The target is a bacterial DNA-binding protein of the MmcQ/YjbR family.

Target sequence: MPDQDAHLERLRAICLALPGATEGGGVGNPSFRVRDKIFAMRHDRHAEQWSVWCKAPAGAQRTLVDADPVRYFVPPYVGVHGWIGISLEVDPDWDFAAELIEQSYRMTAPRTLIARMEDGNDR

Starting nanobody binder, numbered sequentially along its chain: EVQLVESGGGLVQPGGSLRLSCAASGFTFSRYYMHWVRQAPGKGLEWIGRINRRGSTRYAPSLKSLVTISRDNSKNTLYLQMNSLRAEDTATYYCVRSDFPIPLEGQDHWGQGTTVTVSS

Predicted starting complex, target first:
Amino acid sequence: MPDQDAHLERLRAICLALPGATEGGGVGNPSFRVRDKIFAMRHDRHAEQWSVWCKAPAGAQRTLVDADPVRYFVPPYVGVHGWIGISLEVDPDWDFAAELIEQSYRMTAPRTLIARMEDGNDR
Amino acid sequence: EVQLVESGGGLVQPGGSLRLSCAASGFTFSRYYMHWVRQAPGKGLEWIGRINRRGSTRYAPSLKSLVTISRDNSKNTLYLQMNSLRAEDTATYYCVRSDFPIPLEGQDHWGQGTTVTVSS
């Protein structure tokens, strides 16, 4: 069985490495924010499924769910806005999940913070 | 404007190798995922693989041992190395720029393609 505390620590490491990211929310439902806007959250087990919810660009939700419905699903409430759910009931592909979370961050954060991620290669 | 120009296609014998290139211009190449996608005559699109902003690759499982994707950010060029080519690899090969680790129809920029024919 996956270690959900270890999963949460991995999620924290990914999210809090992003510029200006902060953690909020309750003990069972931590959220990760940039400029007070949520870009990722861990959903608790009272829904009988541990998961990460994050924003996704248009078309990505359907593409991911069609490709792997065991790992990806339409989350409640925010799913109508194109968010993607990433199951934590099996060990996730953390490299791929980190890419999805980074994209959610890029859809949420102001451009000045995104520029800090892109070091000197820009100019 | 965004431009992606594939090259290196042509006729190759079965068992041969071929390296395709995609020259990119009009955008900051290093900031994007780059994908290779192919379409055999009369068939649908087949995703080959992608390389992320930091050079990490993923491939379709059926092609994983046969292809290598690389990028040279100093030359704004994406590459596809193909080995042990078979007739079934005959296709038009497309370079695709995206912001996402999988291609998303309607949002990505596509090159015009380069044709590879594997025949005796």
């Amino acid at each position: 069985m996956p270690d959900q505390d270890a999963h949460l620590e991995r999620l924290r490491a990914i999210c809090l490495a992003l510029p200006g990211a902060t953690e909020g929310g309750g003990v069972g439902n931590p959220s990760f924010r940039v400029r007070d806007k949520i870009f990722a959250m861990r959903h608790d087990r009272h829904a009988e499924q541990w998961s990460v919810w994050c924003k996704a660009p248009a078309g990505a939700q359907r593409t991911l769910v069609d490709a792997d419905p065991v790992r990806y699903f339409v989350p409640p409430y925010v799913g109508v806005h194109g968010w993607i759910g990433i199951s934590l009931e099996v060990d996730p592909d953390w490299d791929f999940a980190a890419e999805l979370i980074e994209q959610s961050y890029r859809m949420t954060a102001p451009r000045t913070l995104i520029a800090r991620m892109e070091d000197g290669n820009d100019r | 404007e965004v431009q992606l120009v594939e090259s290196g296609g042509g006729l190759v014998q079965p068992g041969g190798s071929l390296r395709l290139s995609c020259a990119a211009s009009g955008f900051t190449f290093s900031r994007y995922y780059m994908h290779w996608v192919r379409q055999a005559p009369g068939k649908g699109l087949e995703w080959i693989g992608r390389i992320n902003r930091r050079g990490s690759t993923r491939y379709a499982p059926s092609l994983k041992s046969l292809v290598t994707i690389s990028r040279d950010n100093s030359k704004n060029t994406l590459y596809l190395q193909m080995n042990s080519l078979r007739a079934e690899d005959t296709a038009t090969y497309y370079c695709v720029r995206s912001d996402f680790p999988i291609p998303l129809e309607g949002q990505d920029h596509w090159g015009q393609g380069t044709t590879v024919t594997v025949s005796s």

All structures and binding outcomes here are computed predictions, not measurements.

## Candidate 1: P101->I

Would P101->I in CDR3 make the binder better? Probably not; its predicted binding is far worse.

In the starting design, this proline rests against F96, E99 and L100 on a target helix. With isoleucine, the binder cannot be placed reliably, so there are no new contacts to inspect. The larger side chain may fit poorly here. The starting design remains the running best.

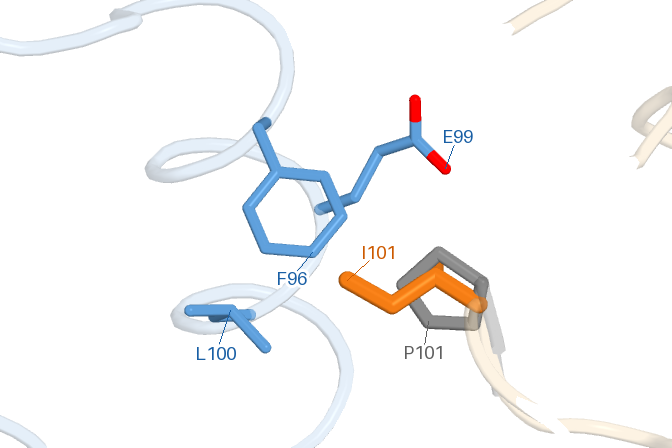
P101->I beside target F96, E99 and L100, with the old side chain in gray, the new one in orange and target residues in blue. Dashes in these pictures mark polar contacts in a single prediction; the text follows the consensus of the predictions, so the two can differ.

## Candidate 2: Y33->R

Is Y33->R in the binder's CDR1 a gain, a loss or neutral for binding? It is a large predicted loss.

The tyrosine lies against target E99 and forms a hydrogen bond with it. Arginine could in principle pair with that glutamate, yet no dependable bound arrangement emerges. An opposite charge is apparently no substitute for the tyrosine's fit.

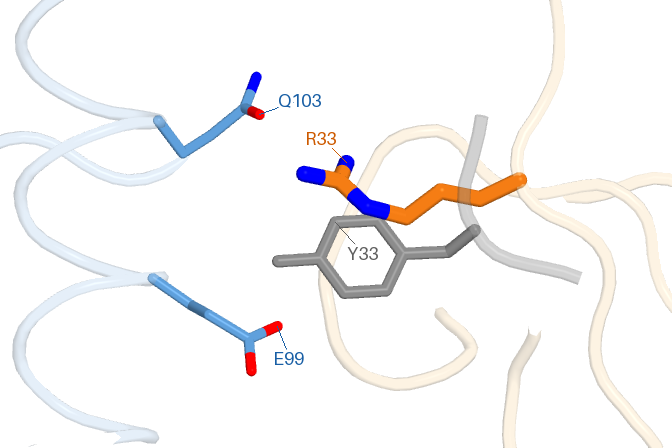
Y33->R with target E99 and Q103.

## Candidate 3: Y33->H

After Y33->H, does binding to the target go down? Yes, it is predicted to fall steeply.

Histidine keeps an aromatic ring and can form hydrogen bonds, but its reach is shorter, and the binder's position again becomes uncertain. Taken together, the two replacements suggest that target E99 is best met by tyrosine's particular combination of ring and hydroxyl. Y33 stays.

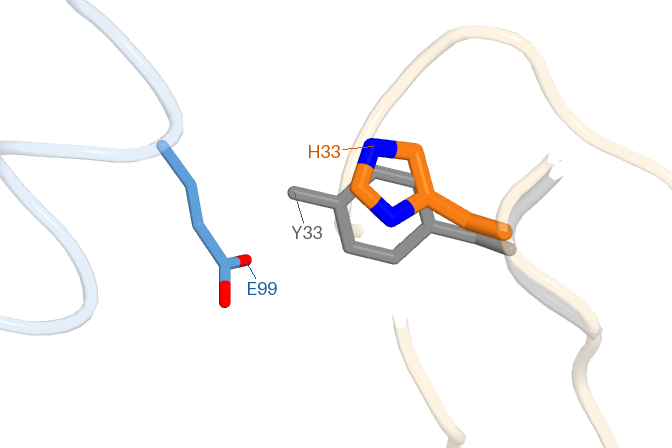
Y33->H with target E99.

## Candidate 4: R53->H

Does R53->H in the binder's CDR2 weaken binding? Yes, predicted binding is much weaker.

R53 touches target R106, bringing two positive charges close together. Removing one might seem helpful, but histidine yields no trustworthy complex. Arginines can stack their flat ends despite their charge, so the original contact may be more useful than it looks.

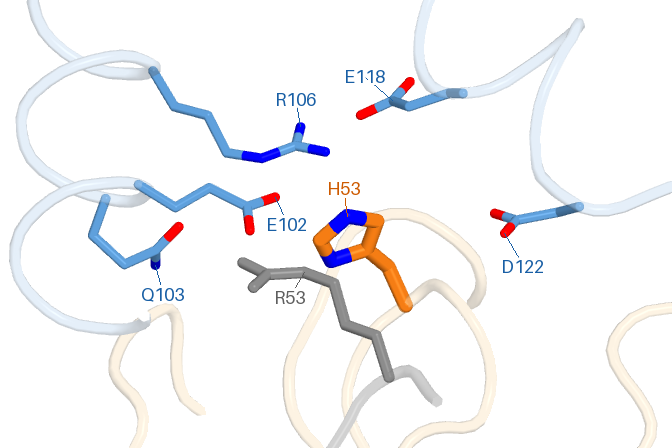
R53->H among target E102, Q103, R106, E118 and D122.

## Candidate 5: R50->N

Would R50->N in CDR2 improve the binder? Probably, yes; predicted binding is stronger.

R50 forms a salt bridge with target E99, whereas asparagine makes no consistent contact with the target. Losing a bridge does not itself explain a gain. Possibly the smaller residue relieves crowding around E99, which binder Y33 and P101 also touch. R50->N is carried forward in the running best.

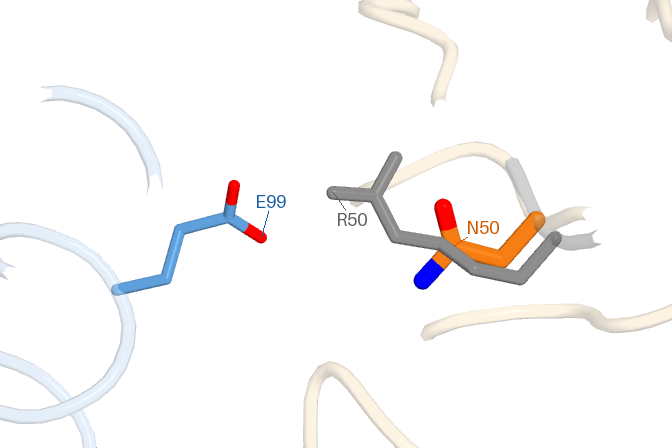
R50->N with target E99.

## Candidate 6: N52->K

Does N52->K in the binder's CDR2 count as a gain, a loss or neutral? It counts as a large loss in predicted binding.

The asparagine only grazes target E99. Lysine lies against that glutamate and adds a salt bridge, so the contacts alone do not account for the loss. The cost of fitting a long, charged side chain here may exceed what the bridge repays. N52 stays.

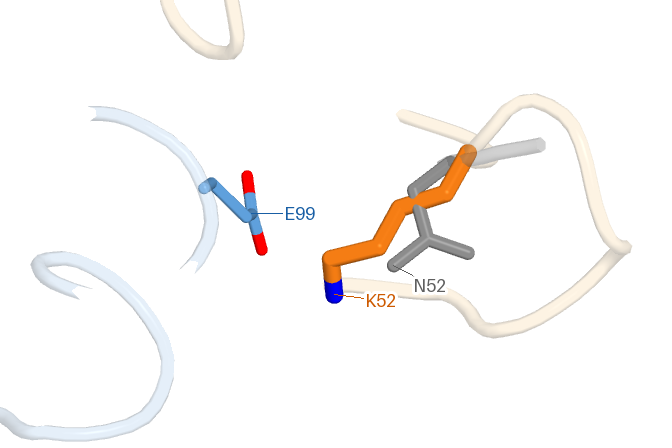
N52->K with target E99.

## Candidate 7: R31->N

Does binding drop after R31->N in the binder's CDR1? No, it is predicted to stay about level.

In the running best, R31 leans on target E118. Asparagine preserves that contact and adds a hydrogen bond, which suggests that a shorter polar residue can serve about as well. With no clear advantage, the change is left behind.

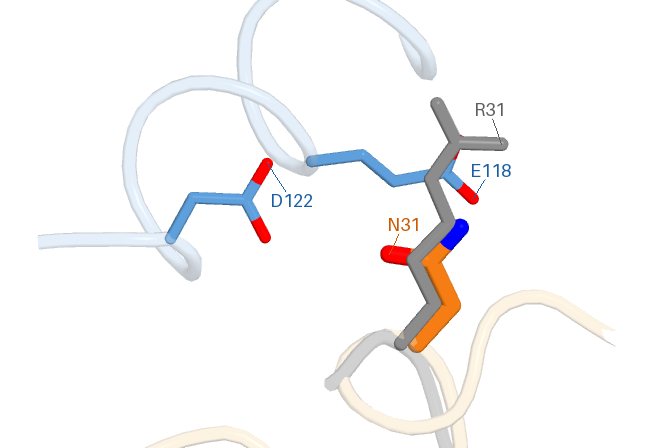
R31->N near target E118 and D122.

## Candidate 8: P103->I

Does P103->I in the binder's CDR3 weaken binding? No, it is predicted to strengthen it.

Neither proline nor isoleucine holds a lasting contact with the target, so direct contacts offer no explanation. Replacing proline frees the backbone and may let the neighboring binder residues I102 and L104 settle more comfortably. The running best now carries R50->N/P103->I.

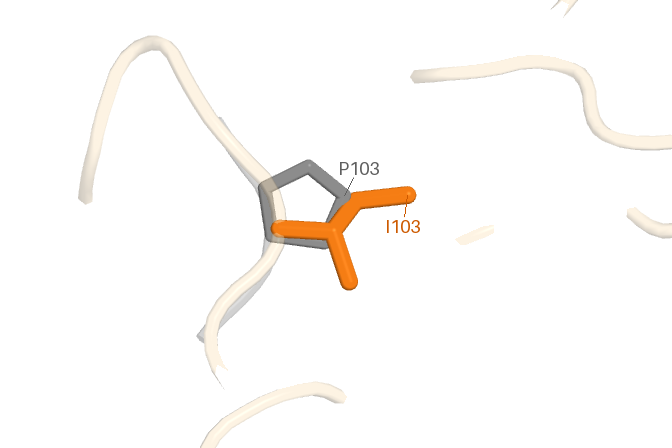
P103->I, with no target residue near enough to be drawn.

## Candidate 9: R53->D

Would R53->D make the binder better? Probably not; predicted binding looks worse.

In the running best, R53 forms a salt bridge with target E102 while still touching target R106. Aspartate reverses the arrangement, pairing with R106 but placing its negative charge near E102. Binder L104 also loses contact with target P57. One repulsion seems to be traded for another, with a poorer fit overall.

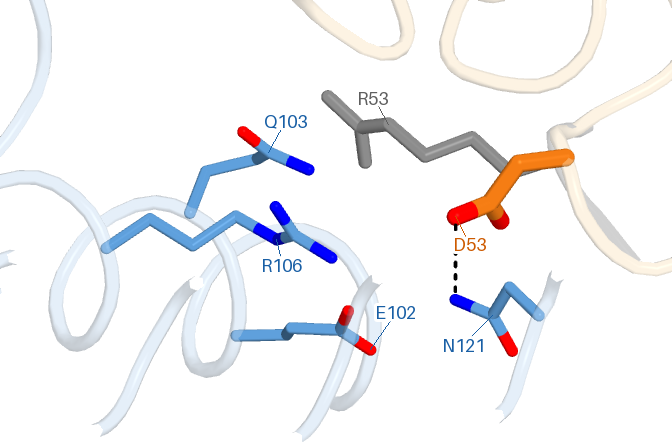
R53->D among target E102, Q103, R106 and N121.

## Candidate 10: P101->R

Is P101->R a gain, a loss or neutral for the binder? It is a heavy loss in predicted binding.

The proline now touches target F96 and E99. With arginine, no reliable binding position is found. Although E99 offers an opposite charge, the space beside the hydrophobic F96 probably cannot accommodate such a long, charged side chain.

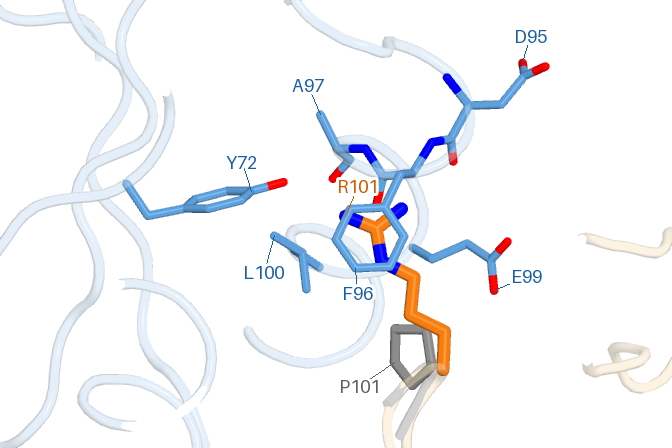
P101->R laid onto the earlier design's pose, with target Y72, D95, F96, A97, E99 and L100.

## Candidate 11: R31->N

With P103->I now in the binder, does binding go down after R31->N? No, the prediction is again roughly level.

This time R31 both touches target E118 and forms a salt bridge with it. Asparagine keeps the contact without the bridge, suggesting that this charge pair contributes little. The running best retains R31.

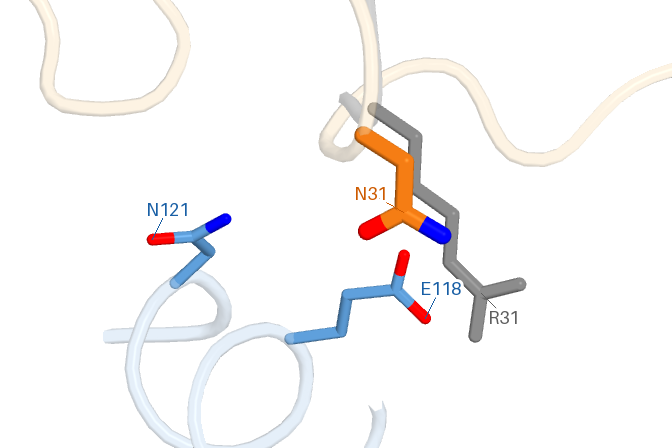
R31->N near target E118 and N121.

## Candidate 12: R58->I

Does R58->I in the binder's CDR2 weaken binding? Yes, by a wide margin in the prediction.

R58 does two jobs, forming a salt bridge with D93 in a target loop and resting against target F96. Isoleucine keeps the F96 contact but cannot pair with D93. Hydrophobic contact alone appears insufficient here.

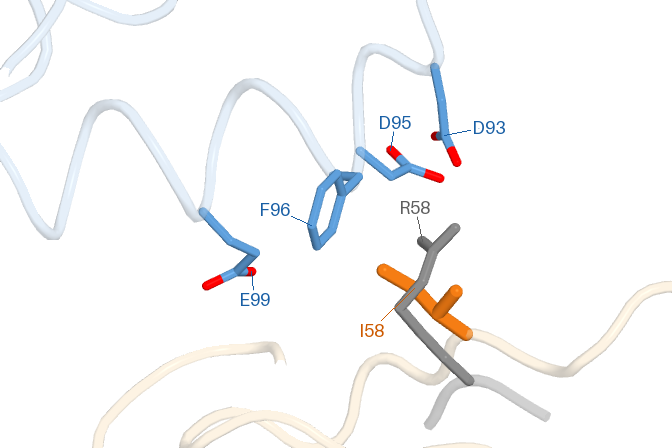
R58->I with target D93, D95, F96 and E99.

## Candidate 13: R58->H

Would R58->H give a better binder? Probably not; modelled binding is far worse.

Histidine is shorter than arginine and mostly uncharged at neutral pH. It maintains neither the bridge to target D93 nor the contact with F96, and binder L104 also loses touch with target T63. Both reach and positive charge seem to matter at this position.

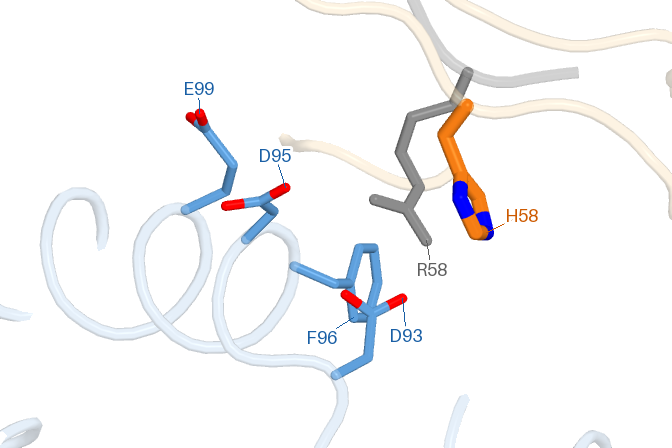
R58->H with target D93, D95, F96 and E99.

## Candidate 14: R58->D

Should the binder change R58->D be called a gain, a loss or neutral? It is a large predicted loss.

The binder no longer has a well-defined place on the target. In the old arrangement, aspartate would bring a negative charge toward target D93, likely replacing attraction with repulsion. All three replacements give up the charge that pairs with D93, and R58 stays.

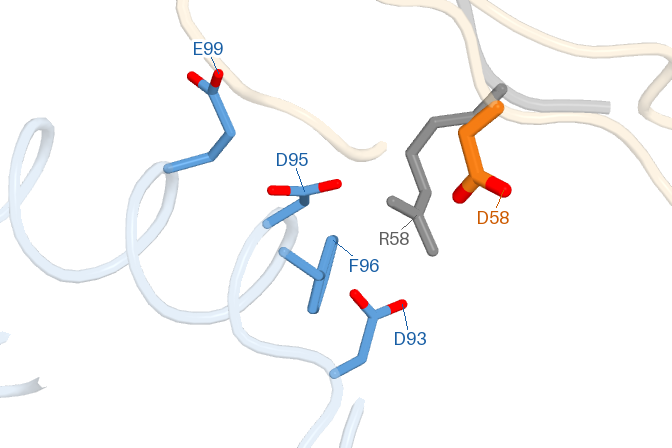
R58->D with target D93, D95, F96 and E99.

## Candidate 15: P101->V

After P101->V in the binder, does binding go down? No, it is predicted to go up instead.

Valine touches target F96 and E99 just as proline does, while binder L104 loses its contact with target T63, so the contacts do not explain the gain. Being close to proline in size, valine may fit where isoleucine and arginine are too large. However, isoleucine is tried only in the starting design, so size may not be the whole difference. P101->V joins the running best.

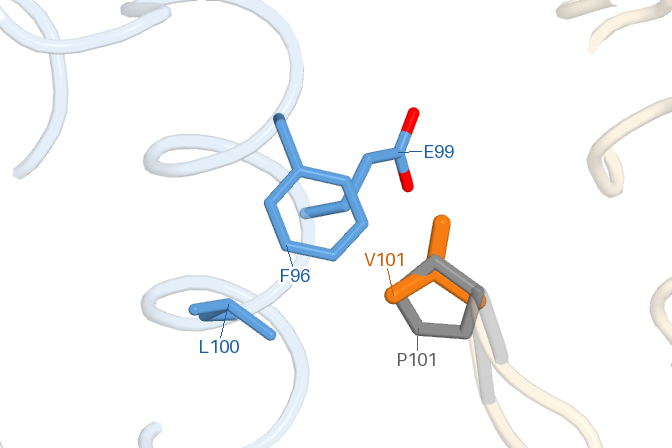
P101->V beside target F96, E99 and L100.

## Candidate 16: R53->S

Does R53->S in the binder weaken binding? Yes, it is predicted to.

Serine removes the positive charge beside target R106, but it also gives up the contact with that residue and the salt bridge to target E102, with nothing stable in their place. Since histidine and aspartate also fare worse, arginine's contacts appear to outweigh the nearby repulsion. R53 stays.

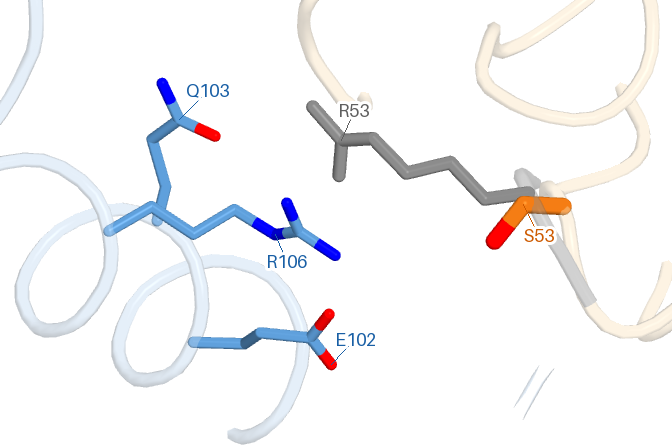
R53->S with target E102, Q103 and R106.

## What this target wants from a binder

The best design overall carries R50->N/P101->V/P103->I. Its predicted binding is far better than that of the starting design, and its interface is modelled with confidence.

Final sequence: EVQLVESGGGLVQPGGSLRLSCAASGFTFSRYYMHWVRQAPGKGLEWIGNINRRGSTRYAPSLKSLVTISRDNSKNTLYLQMNSLRAEDTATYYCVRSDFVIILEGQDHWGQGTTVTVSS

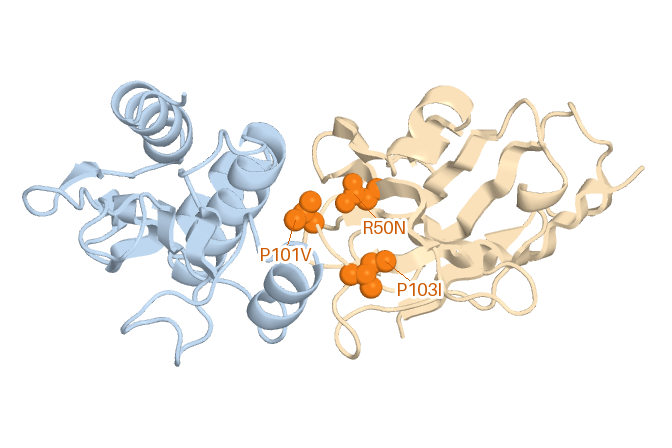
The whole final complex, with the target in pale blue, the binder in pale orange and the side chains that differ from the start as orange spheres.

The predictions favor a hydrophobic CDR3 with a compact residue at position 101, where valine meets target F96 and E99. Around it, binder F100 touches target P57, A60, L100 and Q103; binder I102 covers target T63, L64 and F96; and binder L104 rests on target P57 and A60. Binder Q107 adds a hydrogen bond to the backbone of target A58. These four binder residues are never varied, so their value is inferred from contacts alone.

Along the target's acidic surface, the predictions favor arginine at binder position 58, reaching D93 and F96, and at 53, pairing with E102 alongside the untested binder R54. Target E99 seems better served by neutral hydrogen-bond partners, binder Y33 and N52. Away from direct contact, asparagine is preferred at binder position 50 and isoleucine at 103, while position 31 accepts either arginine or asparagine against target E118.

The predictions argue against replacing binder Y33, R53 or R58, and against a bulky residue at 101. They also discourage adding positive charge simply because target E99 is nearby: arginine at 33, 50 or 101 and lysine at 52 each fare worse than the neutral residue the final design carries there.